Mutations in a minibinder against phosphoglycolate phosphatase

The target is phosphoglycolate phosphatase from a Planctomycetota bacterium: MTSRPSRSAPIHGVLYDHDGTLVNSLPVVVAATNRALREHGHAEDAGAAIIAAMVLPTAPRMGHHSGVTDSARQWQLAHAFYRIARELAGLATLYPGVPELLAAAAVRGLPQGVVSNNDGGFVRAVLTGFGLDHHFAALIGEQDMPAPKPDPAGLLLAAGLMARPPGDCIFVGDSGSDAAAAHAAGMRSVGVTWGIHTPEQVRAMGFDWVVERPGEIAELL

The starting design is an 85-residue minibinder: DEELMKRFEELVERFREKYGGSLKLSAEKKGNKITLTLRLPNGLNIIYLIRTYGFSEEEIVEKVEKGLERLMYLYFQYKRNVKKQ

In silico complex, binder last:
Amino acid sequence: MTSRPSRSAPIHGVLYDHDGTLVNSLPVVVAATNRALREHGHAEDAGAAIIAAMVLPTAPRMGHHSGVTDSARQWQLAHAFYRIARELAGLATLYPGVPELLAAAAVRGLPQGVVSNNDGGFVRAVLTGFGLDHHFAALIGEQDMPAPKPDPAGLLLAAGLMARPPGDCIFVGDSGSDAAAAHAAGMRSVGVTWGIHTPEQVRAMGFDWVVERPGEIAELL
Amino acid sequence: DEELMKRFEELVERFREKYGGSLKLSAEKKGNKITLTLRLPNGLNIIYLIRTYGFSEEEIVEKVEKGLERLMYLYFQYKRNVKKQ
């Protein structure tokens, strides 16, 4: 584990988390959960309860919502959830300022990538649906990584695919696992306050910068 | 299960023949996971993980083929970006 460069060092590549950073995917999670429940004969759950249960991995979460305790049946629900989430990718929305940030980095000739613990098919479907996939030299999802964040493997892979040393890159995310993954990879980190966590929570997560608008990230480039 | 792994090995070999016999491409099954791996010249491994639990054999074979296509996509992205250097 090597230390990361100072905040004043040049930035030559930008990596982003997906959910809570570029994209608000919560409407997809709520809709796909409830459709999977309905398709399998279970009552729907309230959106707030679904969001609150997202701390659980998907199969146990579907068990929580359905009352199903059998592991195989929980996985049946989880597979339905993943399939439906991809179908409903269009319910995701971009955070304001995101397209402008991606364009600003592209104008500067900076390679860009995405590293998400989410299903890779979903991430690609969402970004393609917004016409933003062309910005990314690397789109790394759960299937592309040997271990999820806070493990640095996905970030290291993305940097390699961008042909950049990890220390030349920053990682932009919204959670403590993002900050930890970045620092384990030798990357500086930017925490965003417009996602799932409160600004106060993000400021406590150890990011090298904390920003309130995507334009502030463009100012770092 | 042995027949399934034979099908995976046939897919891997078909991709090697199509894209270059020197490609360090493999498929490995451990429990309910299949890991597809391509080793890049710079020492990094590109991988693709397939969870098999709850899927039919035909669904799994399809996922392996799609995963190999994914690995090749990433490999060519890597080559393009290295060439720009």

In the starting model, the binder's third strand lies along the target loop from Gln143 to Pro146. The binder loop that follows meets the target helix bearing Ala72, Trp75 and His79, while the binder's second helix runs past target Arg124, Leu139 and Leu161. No experiments stand behind these structures or binding outcomes; all are computed predictions. Every mutation is in the binder, and each mutant is made from and compared with the template, meaning the best design so far.

Is binding expected to be gained or reduced with L49N and R51Q?

Prediction: Gained. On the third strand, Asn49 keeps leucine's backbone hydrogen bond to target Gln143 and adds a bond to the backbone of target Met145. Gln51 still rests on target Trp75 but gives up arginine's salt bridge to Glu142. The new bond is a plausible source of the gain, though the mutations are not separated. This mutant becomes the template.

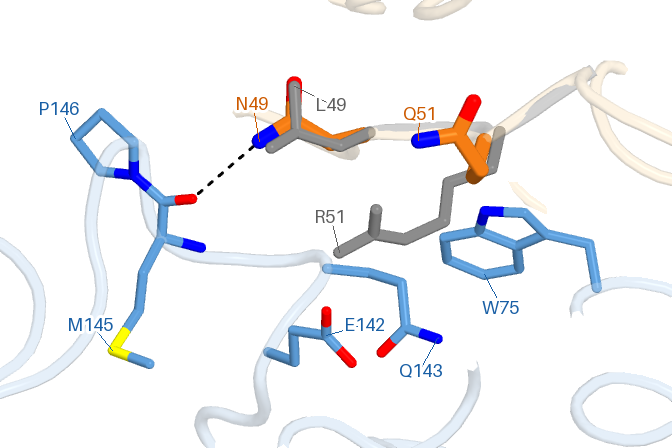
L49N and R51Q near target Trp75, Glu142, Gln143 and Met145, with old side chains gray, new ones orange and target residues blue. Each close-up shows one of several predicted models, with close polar atoms joined by dashes; only those that persist from model to model count as bonds in the text.

Should the I47A mutant be expected to keep, gain or lose binding?

Prediction: It is likely to lose binding. Ile47, on the same strand, lies against target Asp144, Met145 and Pro146, which alanine only grazes. An added bond from binder Asn49 to the backbone of target Gln143 apparently cannot replace that packing. Ile47 stays.

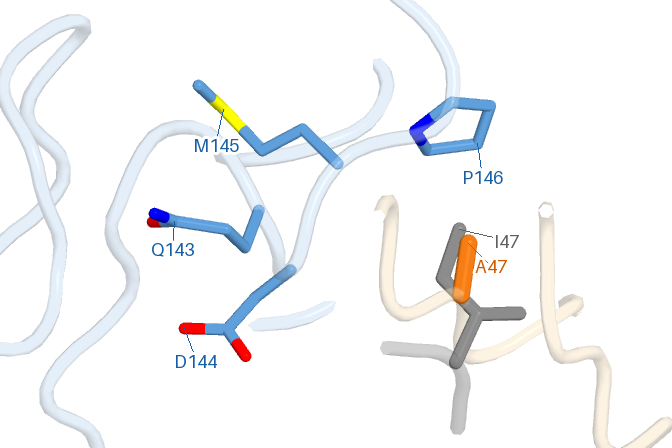
I47A beside target Gln143, Asp144, Met145 and Pro146.

How should the N49S and Q51L mutant rank against the template in predicted binding?

Prediction: Far below it. Ser49 retains the backbone pairing with target Gln143 but loses both the packing there and the bond to Met145, probably because it is too short. Leu51 meets target Trp75 as glutamine does. The contacts point toward position 49, without clearing Leu51, and both mutations are dropped.

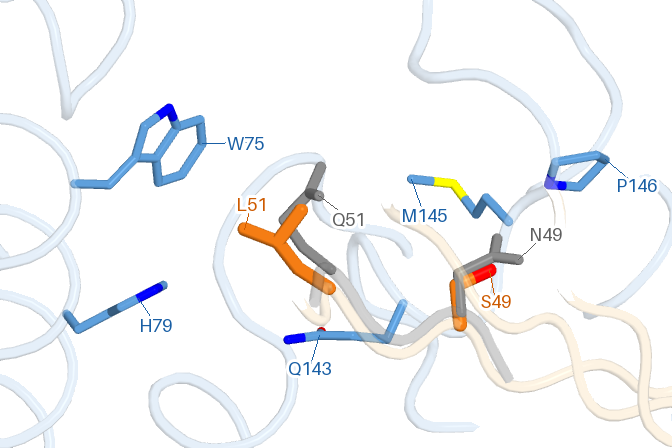
N49S and Q51L with target Trp75, His79, Gln143 and Met145.

Do N45H and R70Q affect modelled binding?

Prediction: They don't appear to. Strand position 45 only brushes target Leu157 either way. On the second helix, Arg70 forms a salt bridge with target Asp144 but sits near the like charge of target Arg124. Neutral Gln70 hydrogen-bonds to both, so lost attraction and relieved repulsion may cancel. The template is unchanged.

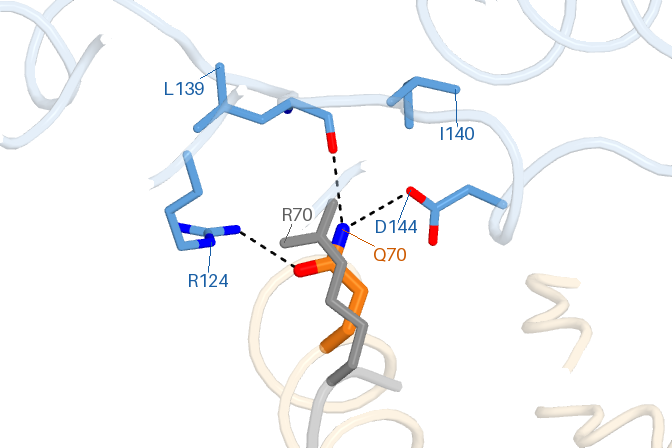
R70Q among target Arg124, Leu139, Ile140 and Asp144.

Is predicted binding gained or reduced with N49H?

Prediction: Greatly reduced. His49 still pairs with target Gln143 and makes new hydrogen bonds to Glu142, but the bond to the Met145 backbone disappears. This single mutation suggests that polarity alone is insufficient, and that asparagine's size and geometry suit this loop. Asn49 stays.

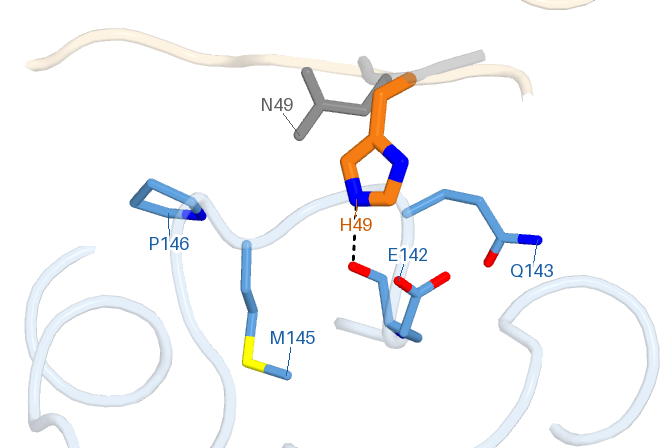
N49H next to target Glu142, Gln143, Met145 and Pro146.

Is the I47L mutant expected to keep, gain or lose binding?

Prediction: It is likely to keep it. Leucine covers target Asp144, Met145 and Pro146 just as isoleucine does. Taken with the alanine mutant, this suggests that hydrophobic bulk matters more here than branching. The template retains Ile47.

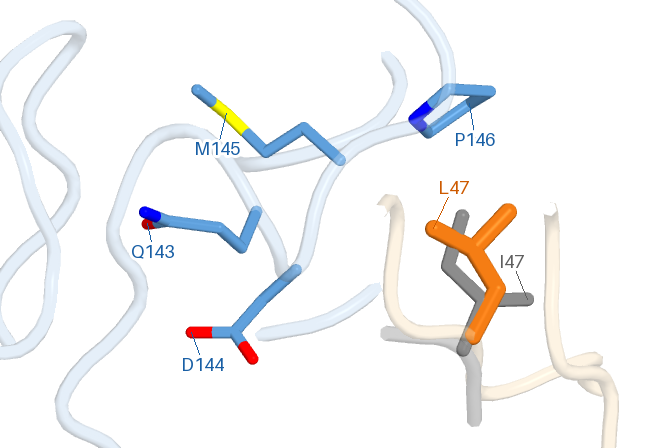
I47L against target Asp144, Met145 and Pro146.

Where should the R70N and Y78E mutant rank in predicted binding?

Prediction: Far below the template. The model cannot place this mutant reliably, so its contacts cannot be read. The mutations remove Arg70's salt bridge to target Asp144 and put a charge where Tyr78, on the same helix, skims target Gly160 and Leu161. Either could be responsible, and the pair is discarded.

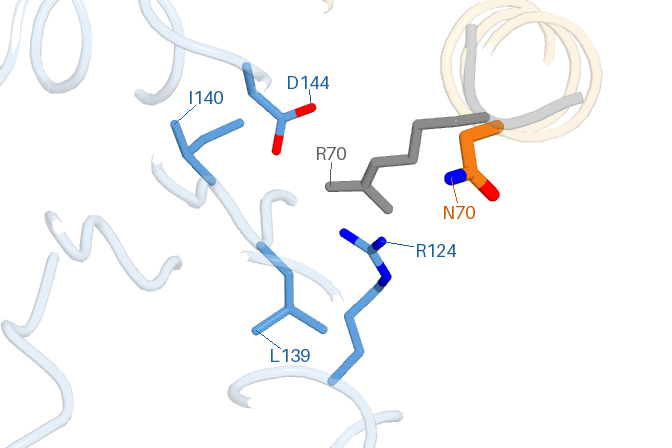
R70N, with the mutant laid onto the template's pose, near target Arg124, Leu139, Ile140 and Asp144.

Does Y53E affect modelled binding?

Prediction: It seems to, and binding improves. In the binder loop, Glu53 preserves tyrosine's contacts with target Ser71, Ala72 and Trp75 and its backbone bond to His79. It adds hydrogen bonds to Ser71 and the Ala72 backbone. A carboxylate suits the exposed backbone NH groups at the start of a helix, which may explain the gain. Glu53 joins the template.

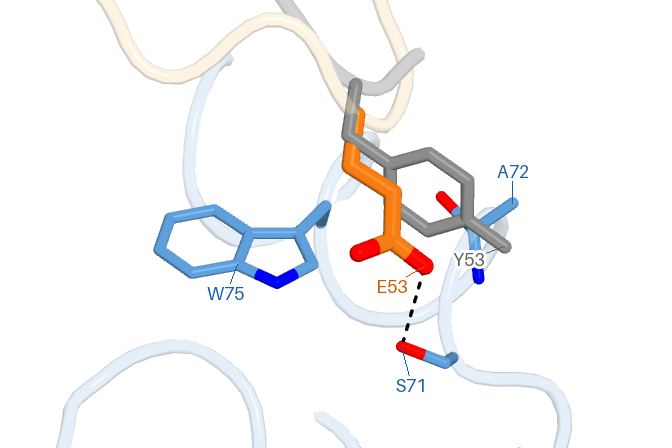
Y53E beside target Ser71, Ala72 and Trp75.

Is binding expected to be gained or reduced with K66E and R70N?

Prediction: Gained. On the second helix, Lys66 has no lasting target contact, whereas Glu66 forms a salt bridge with target Arg86. Asn70 hydrogen-bonds to target Arg124 and Asp144 without arginine's charge conflict, and binder Tyr73 and Leu74 settle against target Arg124 and Ile140. Both mutations enter the template, with the credit undivided. Since Asn70 is tolerated here, Y78E becomes the likelier cause of the earlier large loss.

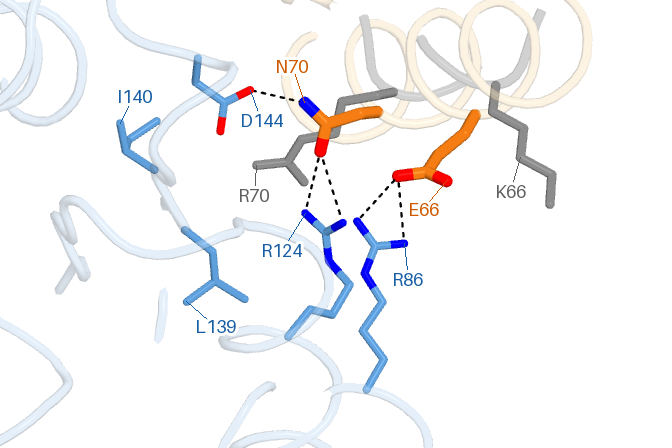
K66E and R70N with target Arg86, Arg124 and Asp144.

Should the R16K and F55L mutant be expected to keep, gain or lose binding?

Prediction: It is likely to keep it. Position 16, on the first helix, has no steady target contact with either side chain. In the loop, Leu55 takes over phenylalanine's contact with target His79, so the interface changes little. Neither mutation is adopted.

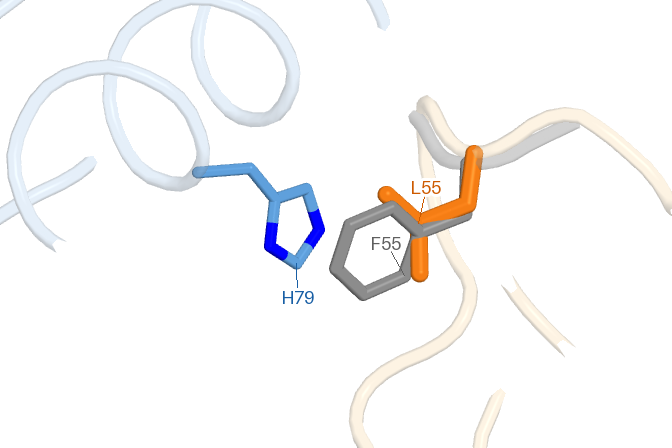
F55L next to target His79.

How should the Y48R mutant rank against the template in predicted binding?

Prediction: Below it. On the strand, Arg48 keeps tyrosine's contact with target Gln143 and adds a salt bridge to Asp144, while binder Gln85 loses its bond to target Arg164. The contacts do not clearly explain the decline, but they show that a new salt bridge need not help. Tyr48 stays.

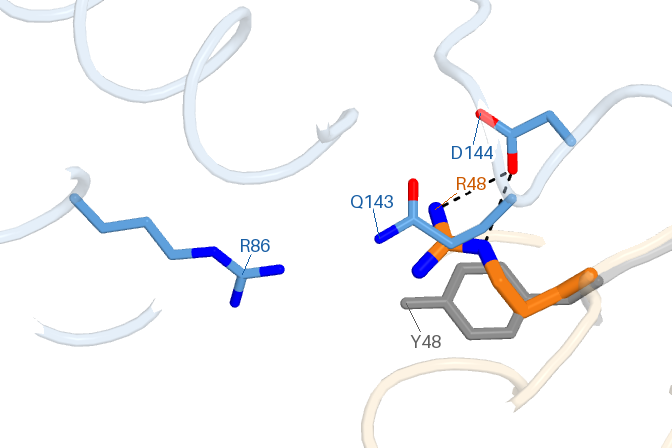
Y48R near target Arg86, Gln143 and Asp144.

Do E53Y and E66D affect modelled binding?

Prediction: They seem to, and binding weakens. Tyr53 still touches target Ser71 and Ala72 but lacks glutamate's hydrogen bonds. Asp66 keeps the negative charge yet loses the salt bridge to target Arg86, presumably for want of reach. The earlier Y53E result implicates the tyrosine, leaving aspartate's share uncertain. Both glutamates stay.

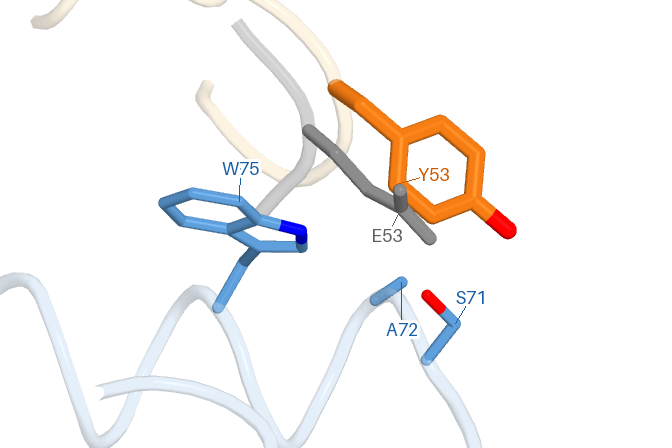
E53Y beside target Ser71, Ala72 and Trp75.

Is predicted binding gained or reduced with N49L and E66K?

Prediction: Greatly reduced. No dependable bound arrangement emerges, so the explanation rests on chemistry. Leucine's side chain cannot hydrogen-bond to target Met145, and lysine puts a positive charge where glutamate pairs with target Arg86. Losing both interactions may be too much. The template stands.

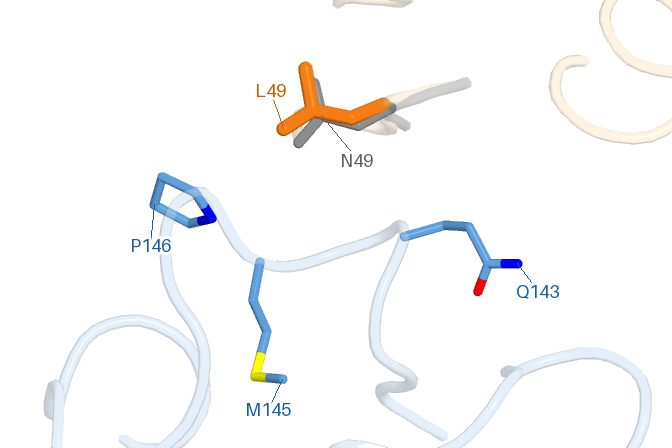
N49L, with the mutant superimposed on the template's pose, near target Gln143, Met145 and Pro146.

Is the G54A and L74Q mutant expected to keep, gain or lose binding?

Prediction: It is likely to keep it. In the loop, Ala54 presses against target Trp75 and Gln76, which glycine hardly reaches. On the helix, Gln74 trades leucine's packing against target Ile140 for a bond to the Leu139 backbone, and binder Asn70 loses its bond to target Arg124. Gains and losses may balance, and neither mutation is carried forward.

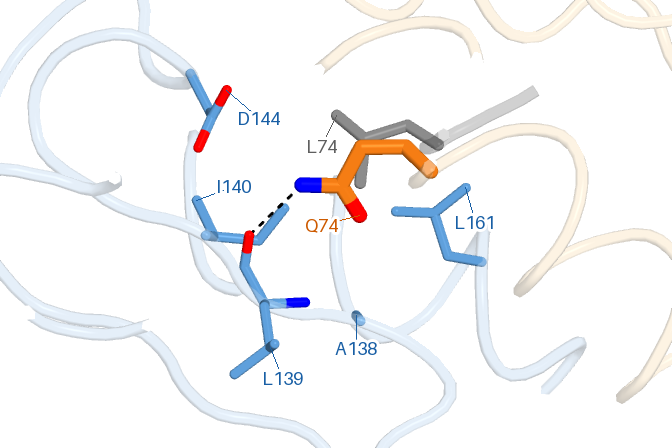
L74Q near target Leu139, Ile140, Asp144 and Leu161.

Where should the N32Y mutant rank in predicted binding?

Prediction: Level with the template. Position 32 lies in a loop where neither asparagine nor tyrosine holds a target contact. Small shifts elsewhere, including a bond from binder Glu53 to target Trp75, make no evident difference. Asn32 stays.

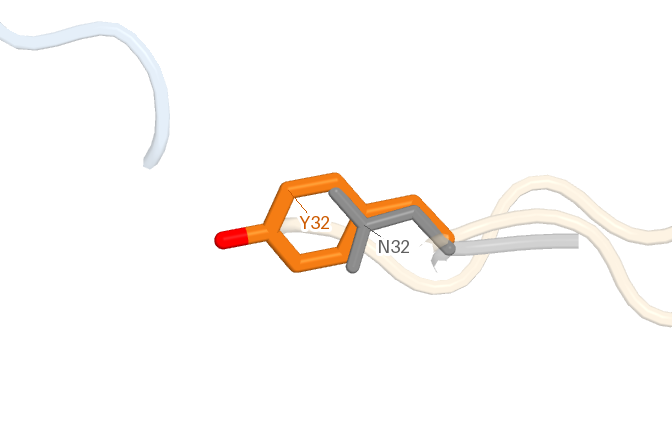
N32Y, with no target residue close enough to be drawn.

Does F55L on its own affect modelled binding?

Prediction: It doesn't appear to. Leucine again replaces phenylalanine against target His79, and binder Gln51 also comes to touch that histidine. The contact evidently does not require an aromatic ring. The template keeps Phe55.

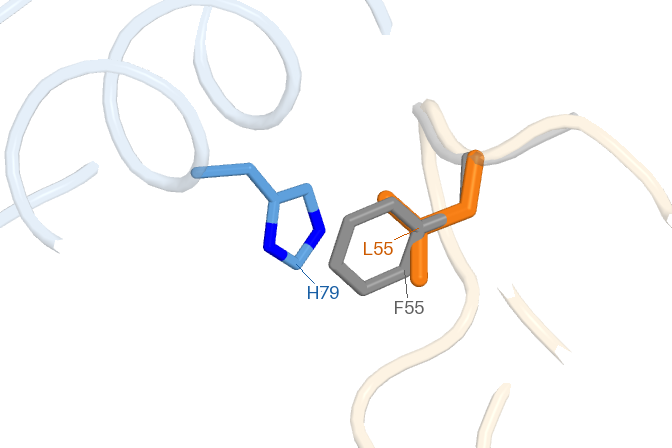
F55L against target His79.

Is binding expected to be gained or reduced with N49L and F55K?

Prediction: Reduced. Leu49 keeps the backbone pairing with target Gln143 but loses the bond to Met145. Lys55 maintains contact with target His79 and adds a hydrogen bond to it. Position 49 is the likelier cause, given the other substitutions there, although Lys55 is not tested alone. Both mutations are dropped.

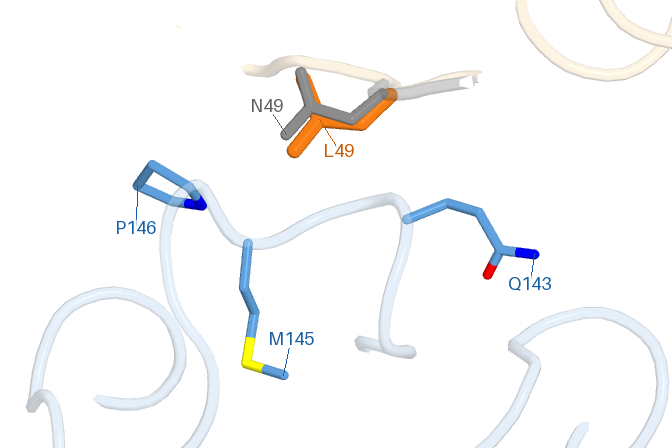
N49L beside target Gln143, Met145 and Pro146.

Should the G54N and N81L mutant be expected to keep, gain or lose binding?

Prediction: It is likely to lose binding. On the second helix, Leu81 still meets target Met162 but cannot make asparagine's bond to the Leu161 backbone. Asn54 makes only glancing contact, while its binder neighbors Gln51 and Glu53 lose their hold on target Trp75 and Ser71, respectively. Either mutation could account for the loss, and neither is kept.

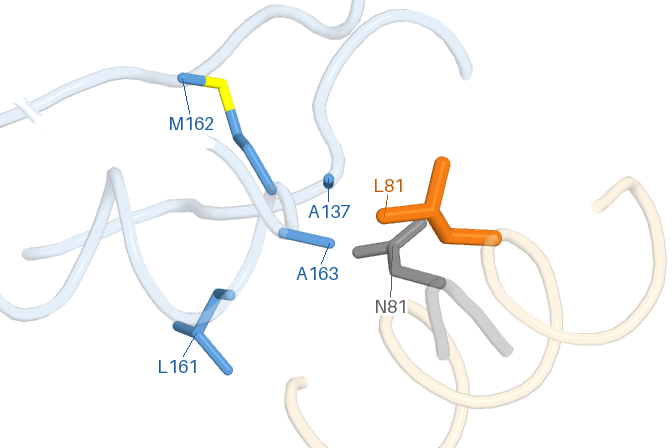
N81L near target Ala137, Leu161, Met162 and Ala163.

The best design overall carries L49N, R51Q, Y53E, K66E and R70N. It is predicted to bind far better than the starting design, with a confidently modelled interface.

Its sequence is: DEELMKRFEELVERFREKYGGSLKLSAEKKGNKITLTLRLPNGLNIIYNIQTEGFSEEEIVEKVEEGLENLMYLYFQYKRNVKKQ

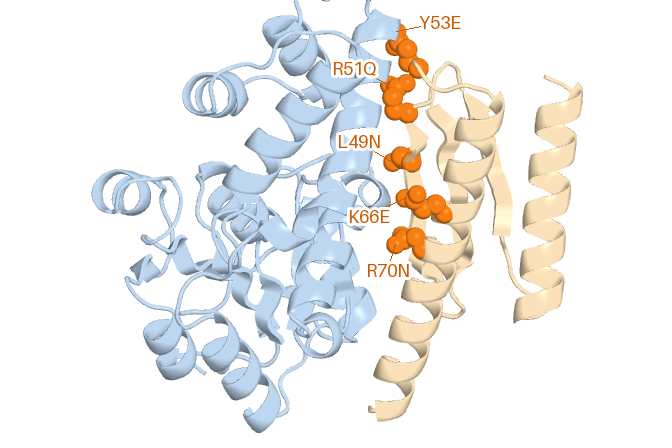
The whole final complex, with the target pale blue, the binder pale orange and side chains that differ from the start shown as orange spheres.

For this target, the predictions favor a binder strand that pairs with the Gln143 backbone and uses Asn49 to reach the Met145 backbone. Every mutant that replaces this asparagine, whether with serine, histidine or leucine, fares worse. Nearby, binder position 47 needs isoleucine or leucine rather than alanine against target Pro146, and position 48 does better with tyrosine than arginine.

In the binder loop, the predictions favor Glu53 for hydrogen bonding to target Ser71 and Ala72, with Gln51 against target Trp75 and either phenylalanine or leucine at 55 against target His79. On the second helix, they favor Glu66 facing target Arg86 together with a neutral amide at 70 between target Arg124 and Asp144. Binder Tyr73, Leu74 and Asn81 extend the interface across target Arg124, Ile140 and Leu161.

On weaker evidence from paired mutations, the predictions argue against shortening or reversing the charge of binder Glu66, placing an acid at 78, or changing Gly54 and Asn81 to asparagine and leucine together. Overall, they favor polar groups that reach particular target atoms, supported by hydrophobic packing, over simply adding contacts.